User: What is the target, and where is the site?

Advisor: It is uL29, a protein of the large bacterial ribosomal subunit. The site is mostly helical, lies near the N terminus, and mixes hydrophobic side chains with lysines and glutamates.

User: Here is the target sequence: MAFTKKVKQVYQNMTIEELKKELDKLTKEYISMNIQKSVKAPDNPMKIRNTRRLIALIKTLIREKELGIRK

The starting binder is this antibody Fv: VH: EVQLQQSGAELVKPGASVKLSCKASGYDITSYEMHWVKQRPGRGLEWIGRIIPLIDLDKYNEKFKSKATLTVDKPSSTAYMQLSSLTSEDSAVYYCARKRHSGGGALDYWGQGTTLTVSS VL: QAVVTQESALTTSPGETVTLTCRSSTGAITTDYNVNWVQEKPDHLFTGLIGGTSKRVPGVPARFSGSLIGNKAALTITGAQTEDEAIYFCALGKDGNWVFGGGTKLTVL

Modelled complex:
């Protein structure tokens, strides 16, 4: 999935609870892709990069919402 | 004109599966969530779940987690709900409804409903 | 699992103000909820009226308003009209989960 402004807006509208569940899912996928990469070249290397960027965004959103900076 | 066109009535036997469709037109489905709702006479409405087409993210009411599977085909702007292991309790009218991604979004447009009858 | 309770039926007259309420078994309905109001007219015609507790869907008449009153959510129809005869559902969204009320049958005589 492309890391677009529209995708960012979808995650920005999630609650902390929804973001935590999505973070867990994406983290598991990211670990799986890195394990496969150590065995063979990935079919879509941009997917691994985009997943990492999305994880970072979600962690930031959770932190901001916990601190009350973002609703 | 925003429209959610649902597939036609289904008559199926217990134990079978069925796949209901909801074709969206008049708007970009990647800007909205698609929700699915069950209606039985005298039982009001039950929320089944929703899918976010942009990120292919589904979520279910725990009651329906082993019953319903939500998918979307973005090129055809069509959302699907598969119901498995059908029983008479699954006889109902099923609706799709859209909602903006925002925390204050409304279920503003609804499909016309699909009647499912599960009969031996 | 939360139970969302609405009046089973209400009767009003054209021109009168009527308020429908929505209560959750788990406690007060707060601003943490996305409260929706949905109208069902004959032949399964569903239309969203209100989202975010008080925000009208574009095109919905101004006589429909949503609010929180005490521990409940409320839909107020100010100056009811005969075409407002319908079933009204509240729906409570929180953390991506939704629960519908049992619906209120509004009769306008």

How do they meet?

Advisor: The structures and all changes in binding come from prediction, not measurement. Binder residues are marked HC (heavy chain) or LC (light chain), numbered sequentially along each.

In CDR-H1, HC Asp28 forms a salt bridge with target Lys6, while HC Thr30 and Ser31 hydrogen-bond to it. In CDR-H2, HC Ile52, Leu54 and Ile55 cover target Met1, Val7, Val10 and Tyr11, and HC Leu57 meets target Glu22. HC His101 in CDR-H3 rests on target Val10, and CDR-L3 reaches target Thr15, Glu17 and Glu18. Each trial is compared with the reference, the best design so far.

User: What does HC aspartate 56 to threonine do?

Advisor: It is predicted to be tolerated, with no real change, so the reference stays. Both side chains only graze target Lys25, suggesting that the negative charge contributes little.

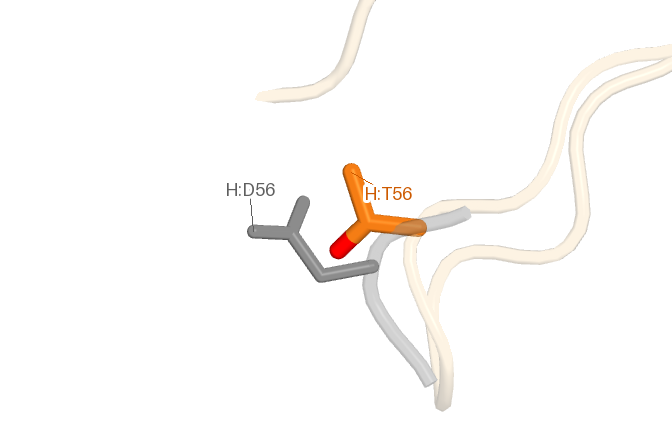
HC aspartate 56 to threonine, with no target residue near enough to draw; close-ups show old side chains gray, new ones orange and target residues blue. The close-ups each come from a single predicted structure, whose polar contacts are dashed; the discussion ignores those that don't recur across predictions.

User: And HC serine 102 to phenylalanine?

Advisor: It comes out behind in the prediction. The CDR-H3 serine brushes target Asn13, and the variant cannot be placed reliably. A rigid ring may suit this polar edge poorly.

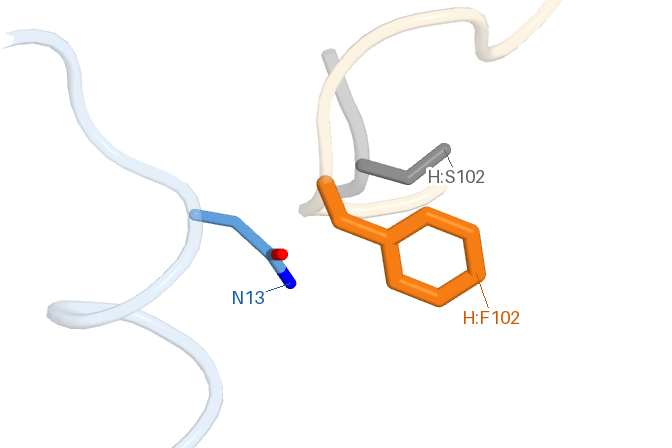
HC serine 102 to phenylalanine near target Asn13, with the variant laid onto the earlier pose.

User: What about HC tyrosine 32 to alanine, glutamate 33 to tyrosine, lysine 99 to glutamine and histidine 101 to phenylalanine together?

Advisor: The predicted effect is negative. Of these, only HC His101 has a steady contact in the reference, with target Val10. The variant's placement is uncertain, and no single edit can be blamed.

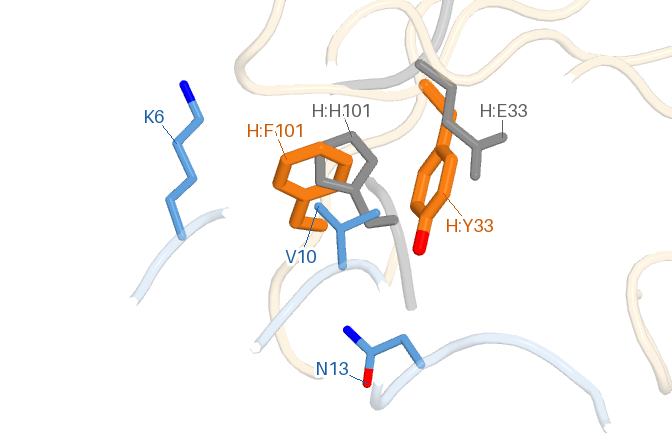
HC histidine 101 to phenylalanine and glutamate 33 to tyrosine, with target Lys6, Val10 and Asn13.

User: How does HC isoleucine 55 to tyrosine fare?

Advisor: Predicted binding is much weaker. The isoleucine nestles against target Met1 and Tyr11, whereas the tyrosine variant has no dependable binding position. This hydrophobic patch probably lacks room for a large ring with a polar tip.

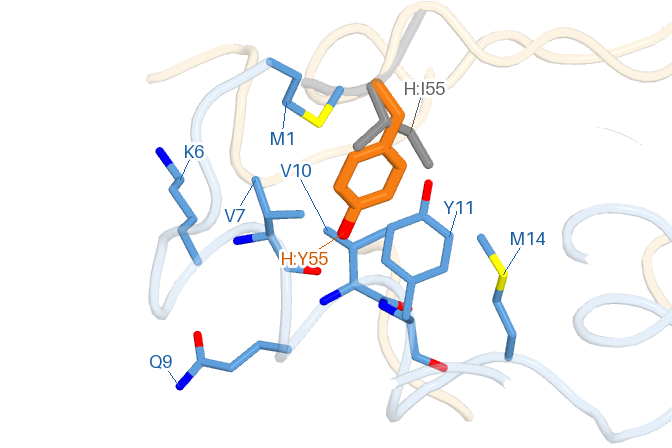
HC isoleucine 55 to tyrosine, laid onto the earlier pose, with target residues including Met1, Val10 and Tyr11.

User: What happens with HC serine 102 to lysine?

Advisor: The prediction is essentially unchanged, and the reference stays. Like serine, lysine only skims target Asn13. A flexible, charged chain may escape into solvent where phenylalanine cannot.

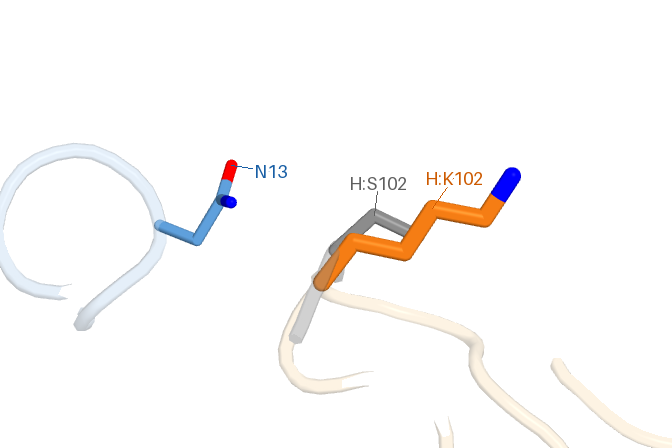
HC serine 102 to lysine beside target Asn13.

User: Suppose HC serine 31 to leucine is paired with LC aspartate 95 to threonine?

Advisor: That gives a large predicted loss. In the reference, HC Ser31 hydrogen-bonds to target Lys6, while LC Asp95 hydrogen-bonds to target Thr15 and leans on Glu17. The variant's arrangement is unresolved. Leucine's side chain cannot hydrogen-bond, but either edit could be responsible.

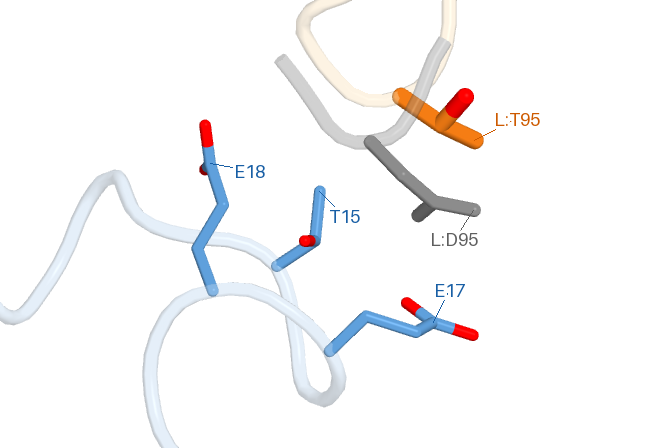
LC aspartate 95 to threonine, with target Thr15, Glu17 and Glu18.

User: And HC threonine 30 to aspartate?

Advisor: The predicted effect is neutral, so it is not kept. The hydrogen bond to target Lys6 fades to a glancing contact, perhaps offset by the added negative charge nearby.

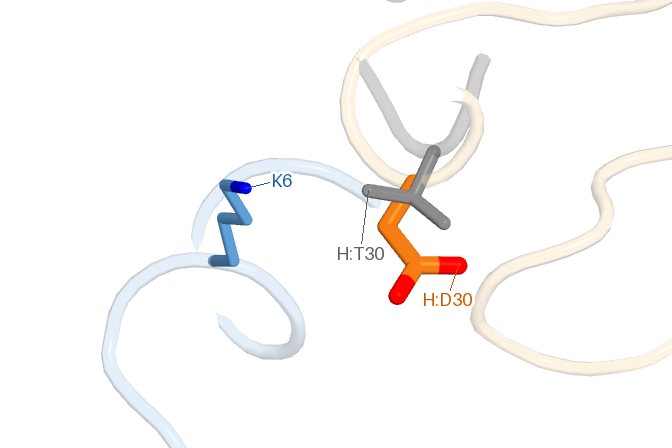
HC threonine 30 to aspartate near target Lys6.

User: What comes of HC serine 31 to aspartate with HC glycine 103 to leucine?

Advisor: The pair comes out far ahead in the prediction and becomes the reference. HC Asp31 turns a hydrogen bond with target Lys6 into a salt bridge. HC Leu103 lies against target Asn13, which glycine hardly reaches. Charge pairing and added buried surface could both help, though their shares are unknown.

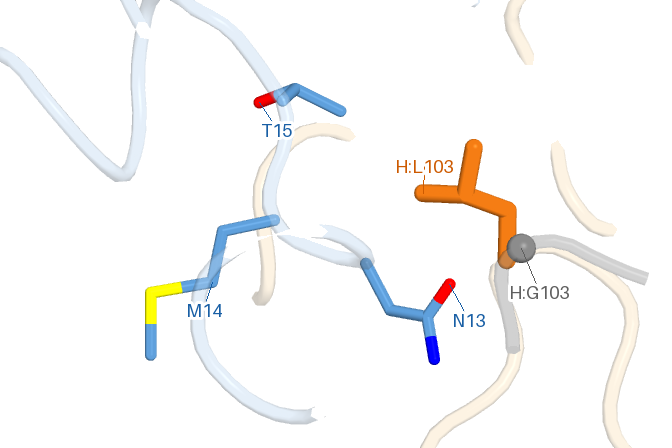
HC glycine 103 to leucine, with target Asn13, Met14 and Thr15.

User: How about HC leucine 54 to phenylalanine, leucine 57 to isoleucine and leucine 103 to isoleucine, plus LC aspartate 95 to arginine?

Advisor: The set comes out level in the prediction and is not kept. HC Phe54 adds target Val10 to its contacts, HC Ile57 adds target Met14, and HC Arg50 gains a salt bridge with target Glu18. But HC Ile103 sits more loosely on target Asn13, LC Arg95 loses the hydrogen bond to target Thr15, and HC Ile52 leaves target Val10. These shifts may cancel.

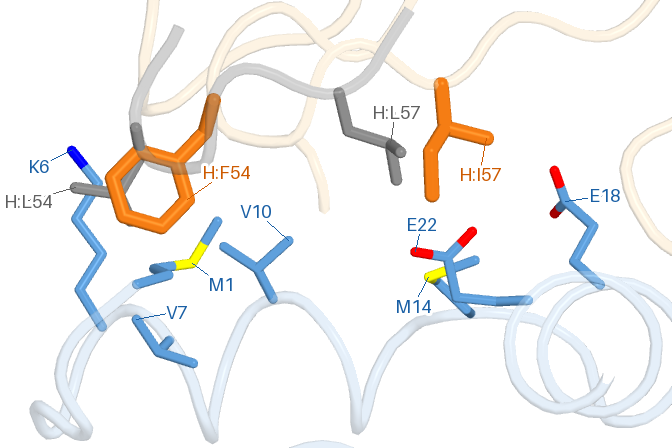
HC leucine 54 to phenylalanine and leucine 57 to isoleucine, with target residues including Val7, Val10, Met14 and Glu22.

User: What does HC aspartate 28 to tryptophan do?

Advisor: It is predicted to be very damaging. Tryptophan finds no lasting contact to replace the salt bridge with target Lys6, and HC Thr30 loses its hydrogen bond there too. The aspartate may hold the lysine in place for neighboring residues.

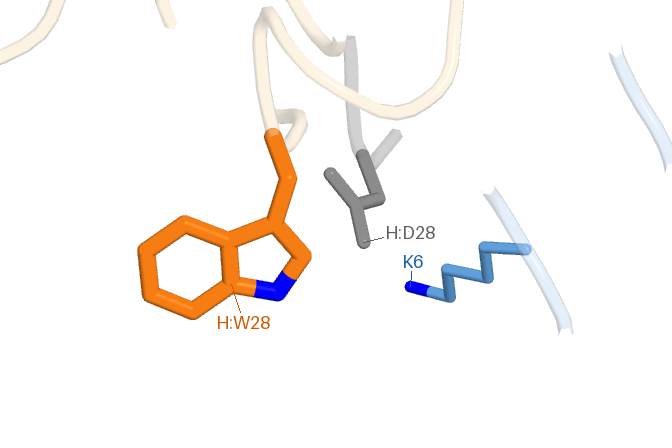
HC aspartate 28 to tryptophan near target Lys6.

User: And HC aspartate 28 to asparagine with LC glycine 96 to serine?

Advisor: Together they fall far behind in the prediction. LC Ser96 gains a hydrogen bond to target Glu18, but LC Asp95 lets go of target Thr15 and Glu17, and HC Asn28 and Thr30 both lack their bonds to target Lys6. Asparagine is about aspartate's size, which points to the missing charge, although the second edit clouds that inference.

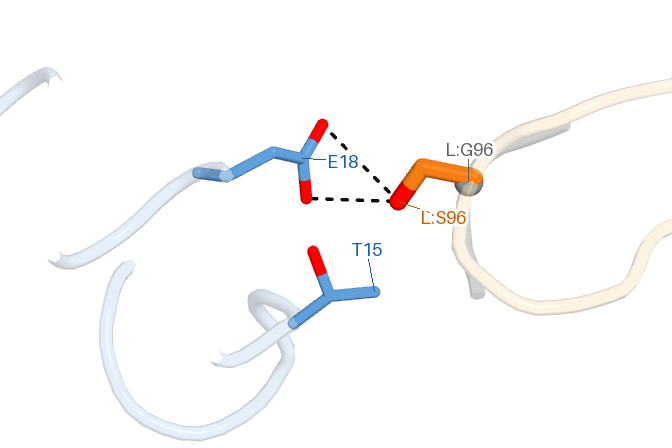
LC glycine 96 to serine, with target Thr15 and Glu18 and the old binder laid onto the new pose.

User: What about HC leucine 57 to phenylalanine, lysine 99 to glutamine and arginine 100 to proline, with LC glycine 96 to serine?

Advisor: There is a predicted gain, and all four enter the reference. Where leucine meets target Glu22, HC Phe57 also spans Met14, Glu18 and Lys21, plausibly covering the nonpolar parts of their long side chains. LC Ser96 hydrogen-bonds to target Glu18, HC Arg50 forms a salt bridge with it, and HC Ile55 gains target Val10 and Met14. LC Asp95 again loses its contacts. HC positions 99 and 100 make no steady contact before or after, and no edit can be credited alone.

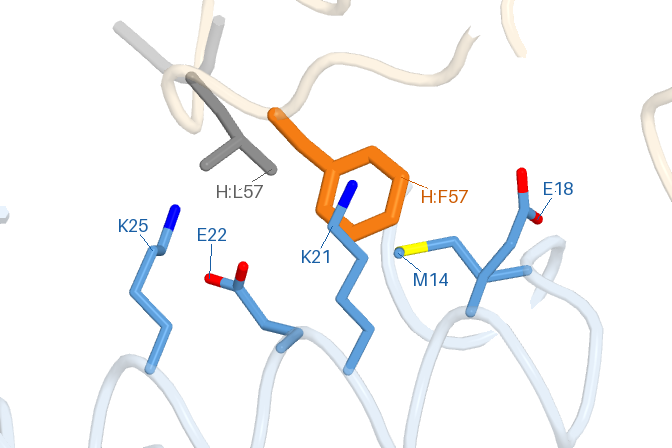
HC leucine 57 to phenylalanine, with target Met14, Glu18, Lys21, Glu22 and Lys25.

User: What follows from HC aspartate 28 to glutamine, threonine 30 to proline, aspartate 31 to glutamate and aspartate 56 to phenylalanine?

Advisor: The predicted effect is strongly negative. HC Glu31 keeps a salt bridge with target Lys6, and HC Phe56 keeps a backbone hydrogen bond with target Lys25. HC Gln28 and Pro30, however, both lose Lys6, making them the likelier causes.

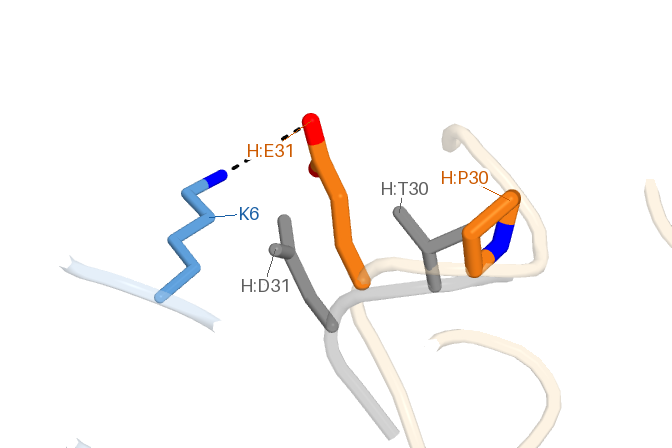
HC aspartate 31 to glutamate and threonine 30 to proline near target Lys6.

User: And HC aspartate 28 to tyrosine, leucine 54 to methionine, serine 102 to asparagine and leucine 103 to tyrosine?

Advisor: Predicted binding is far weaker. HC Met54 and Asn102 preserve the old contacts, but HC Tyr103 only brushes target Asn13 and Lys71, where leucine sits snugly. HC Tyr28 and Thr30 lose target Lys6, echoing the other replacements of HC Asp28. A new salt bridge between HC Lys59 and target Glu17 apparently cannot compensate.

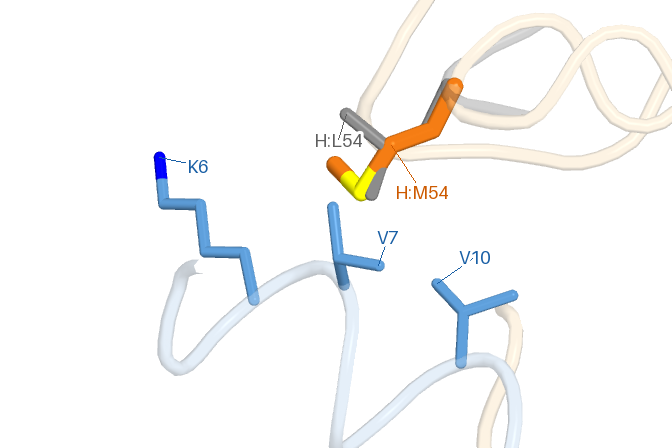
HC leucine 54 to methionine, with target Lys6, Val7 and Val10.

User: How does HC aspartate 56 to arginine fare?

Advisor: It is predicted to be tolerated without gain, so the reference stands. The hydrogen bond with target Lys25 uses the backbone and persists, which may explain why reversing the charge matters so little.

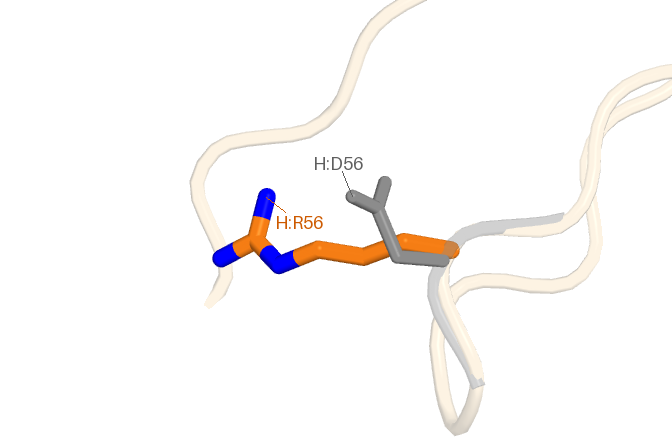
HC aspartate 56 to arginine, with no target residue close enough to draw.

User: What about HC threonine 30 to isoleucine with LC serine 96 to threonine?

Advisor: The result is a predicted loss. LC Thr96 keeps serine's contacts with target Glu18, while HC Ile30 loses the hydrogen bond to target Lys6. Unlike aspartate, isoleucine offers no compensating charge, a possible cause that this pair does not isolate.

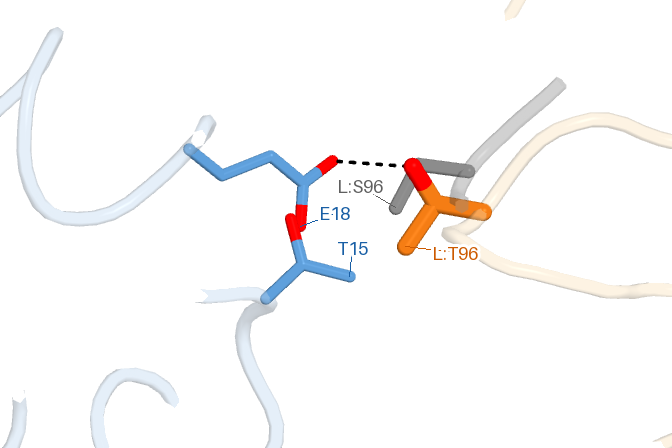
LC serine 96 to threonine, with target Thr15 and Glu18.

User: And HC glutamate 33 to tyrosine alone?

Advisor: It is predicted to be advantageous and joins the reference. Glutamate has no steady contact, and tyrosine only grazes target Asn13. Meanwhile, HC Thr30 loses its hydrogen bond to target Lys6, and HC Asp58 loses a salt bridge with target Lys21. The contacts do not explain this gain.

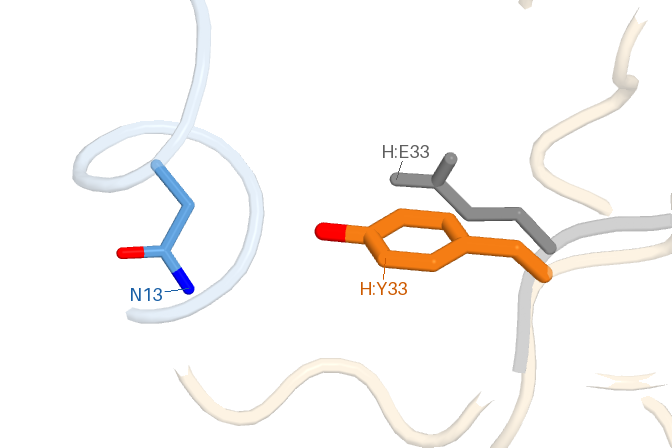
HC glutamate 33 to tyrosine near target Asn13.

User: Which design is best overall?

Advisor: This latest reference, which comes out far ahead of the start in the prediction, with a confidently modelled interface. It carries HC Asp31, Tyr33, Phe57, Gln99, Pro100 and Leu103, plus LC Ser96.

Its sequence is: VH: EVQLQQSGAELVKPGASVKLSCKASGYDITDYYMHWVKQRPGRGLEWIGRIIPLIDFDKYNEKFKSKATLTVDKPSSTAYMQLSSLTSEDSAVYYCARQPHSLGGALDYWGQGTTLTVSS VL: QAVVTQESALTTSPGETVTLTCRSSTGAITTDYNVNWVQEKPDHLFTGLIGGTSKRVPGVPARFSGSLIGNKAALTITGAQTEDEAIYFCALGKDSNWVFGGGTKLTVL

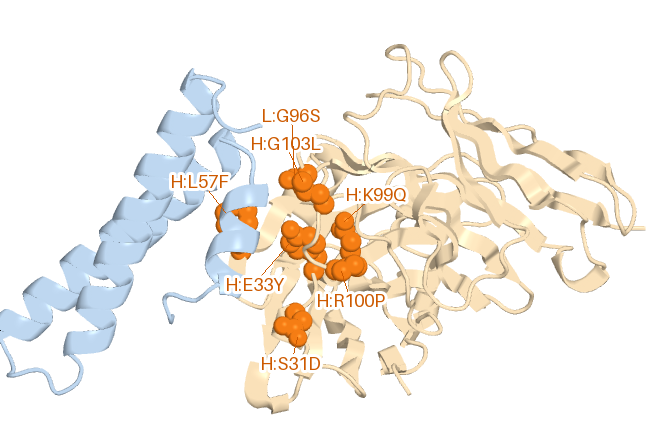
The final complex, with the target pale blue, the binder pale orange and side chains that differ from the start as orange spheres.

User: What does this target want from a binder?

Advisor: The predictions favor negative charge around target Lys6, with aspartate at HC positions 28 and 31. Every variant replacing HC Asp28 falls far behind, although its salt bridge is not among the final model's steady contacts.

They favor hydrophobic cover from HC Ile52, Leu54 and Ile55 over target Met1, Val7, Val10, Tyr11 and Met14, with HC His101 alongside. The best design also has an aromatic ring at HC 57 across target Met14 to Glu22, leucine at HC 103 against target Asn13 and Lys71, and polar partners for target Glu18 in HC Arg50 and LC Ser96. Most of these are supported by grouped edits or contacts alone, whereas tyrosine at HC 33 gives a predicted gain by itself.

HC 56 accepts varied side chains. The predictions argue against tyrosine at HC 55, phenylalanine at HC 102 and, less certainly, nonpolar replacements at HC 30 and 31 beside target Lys6.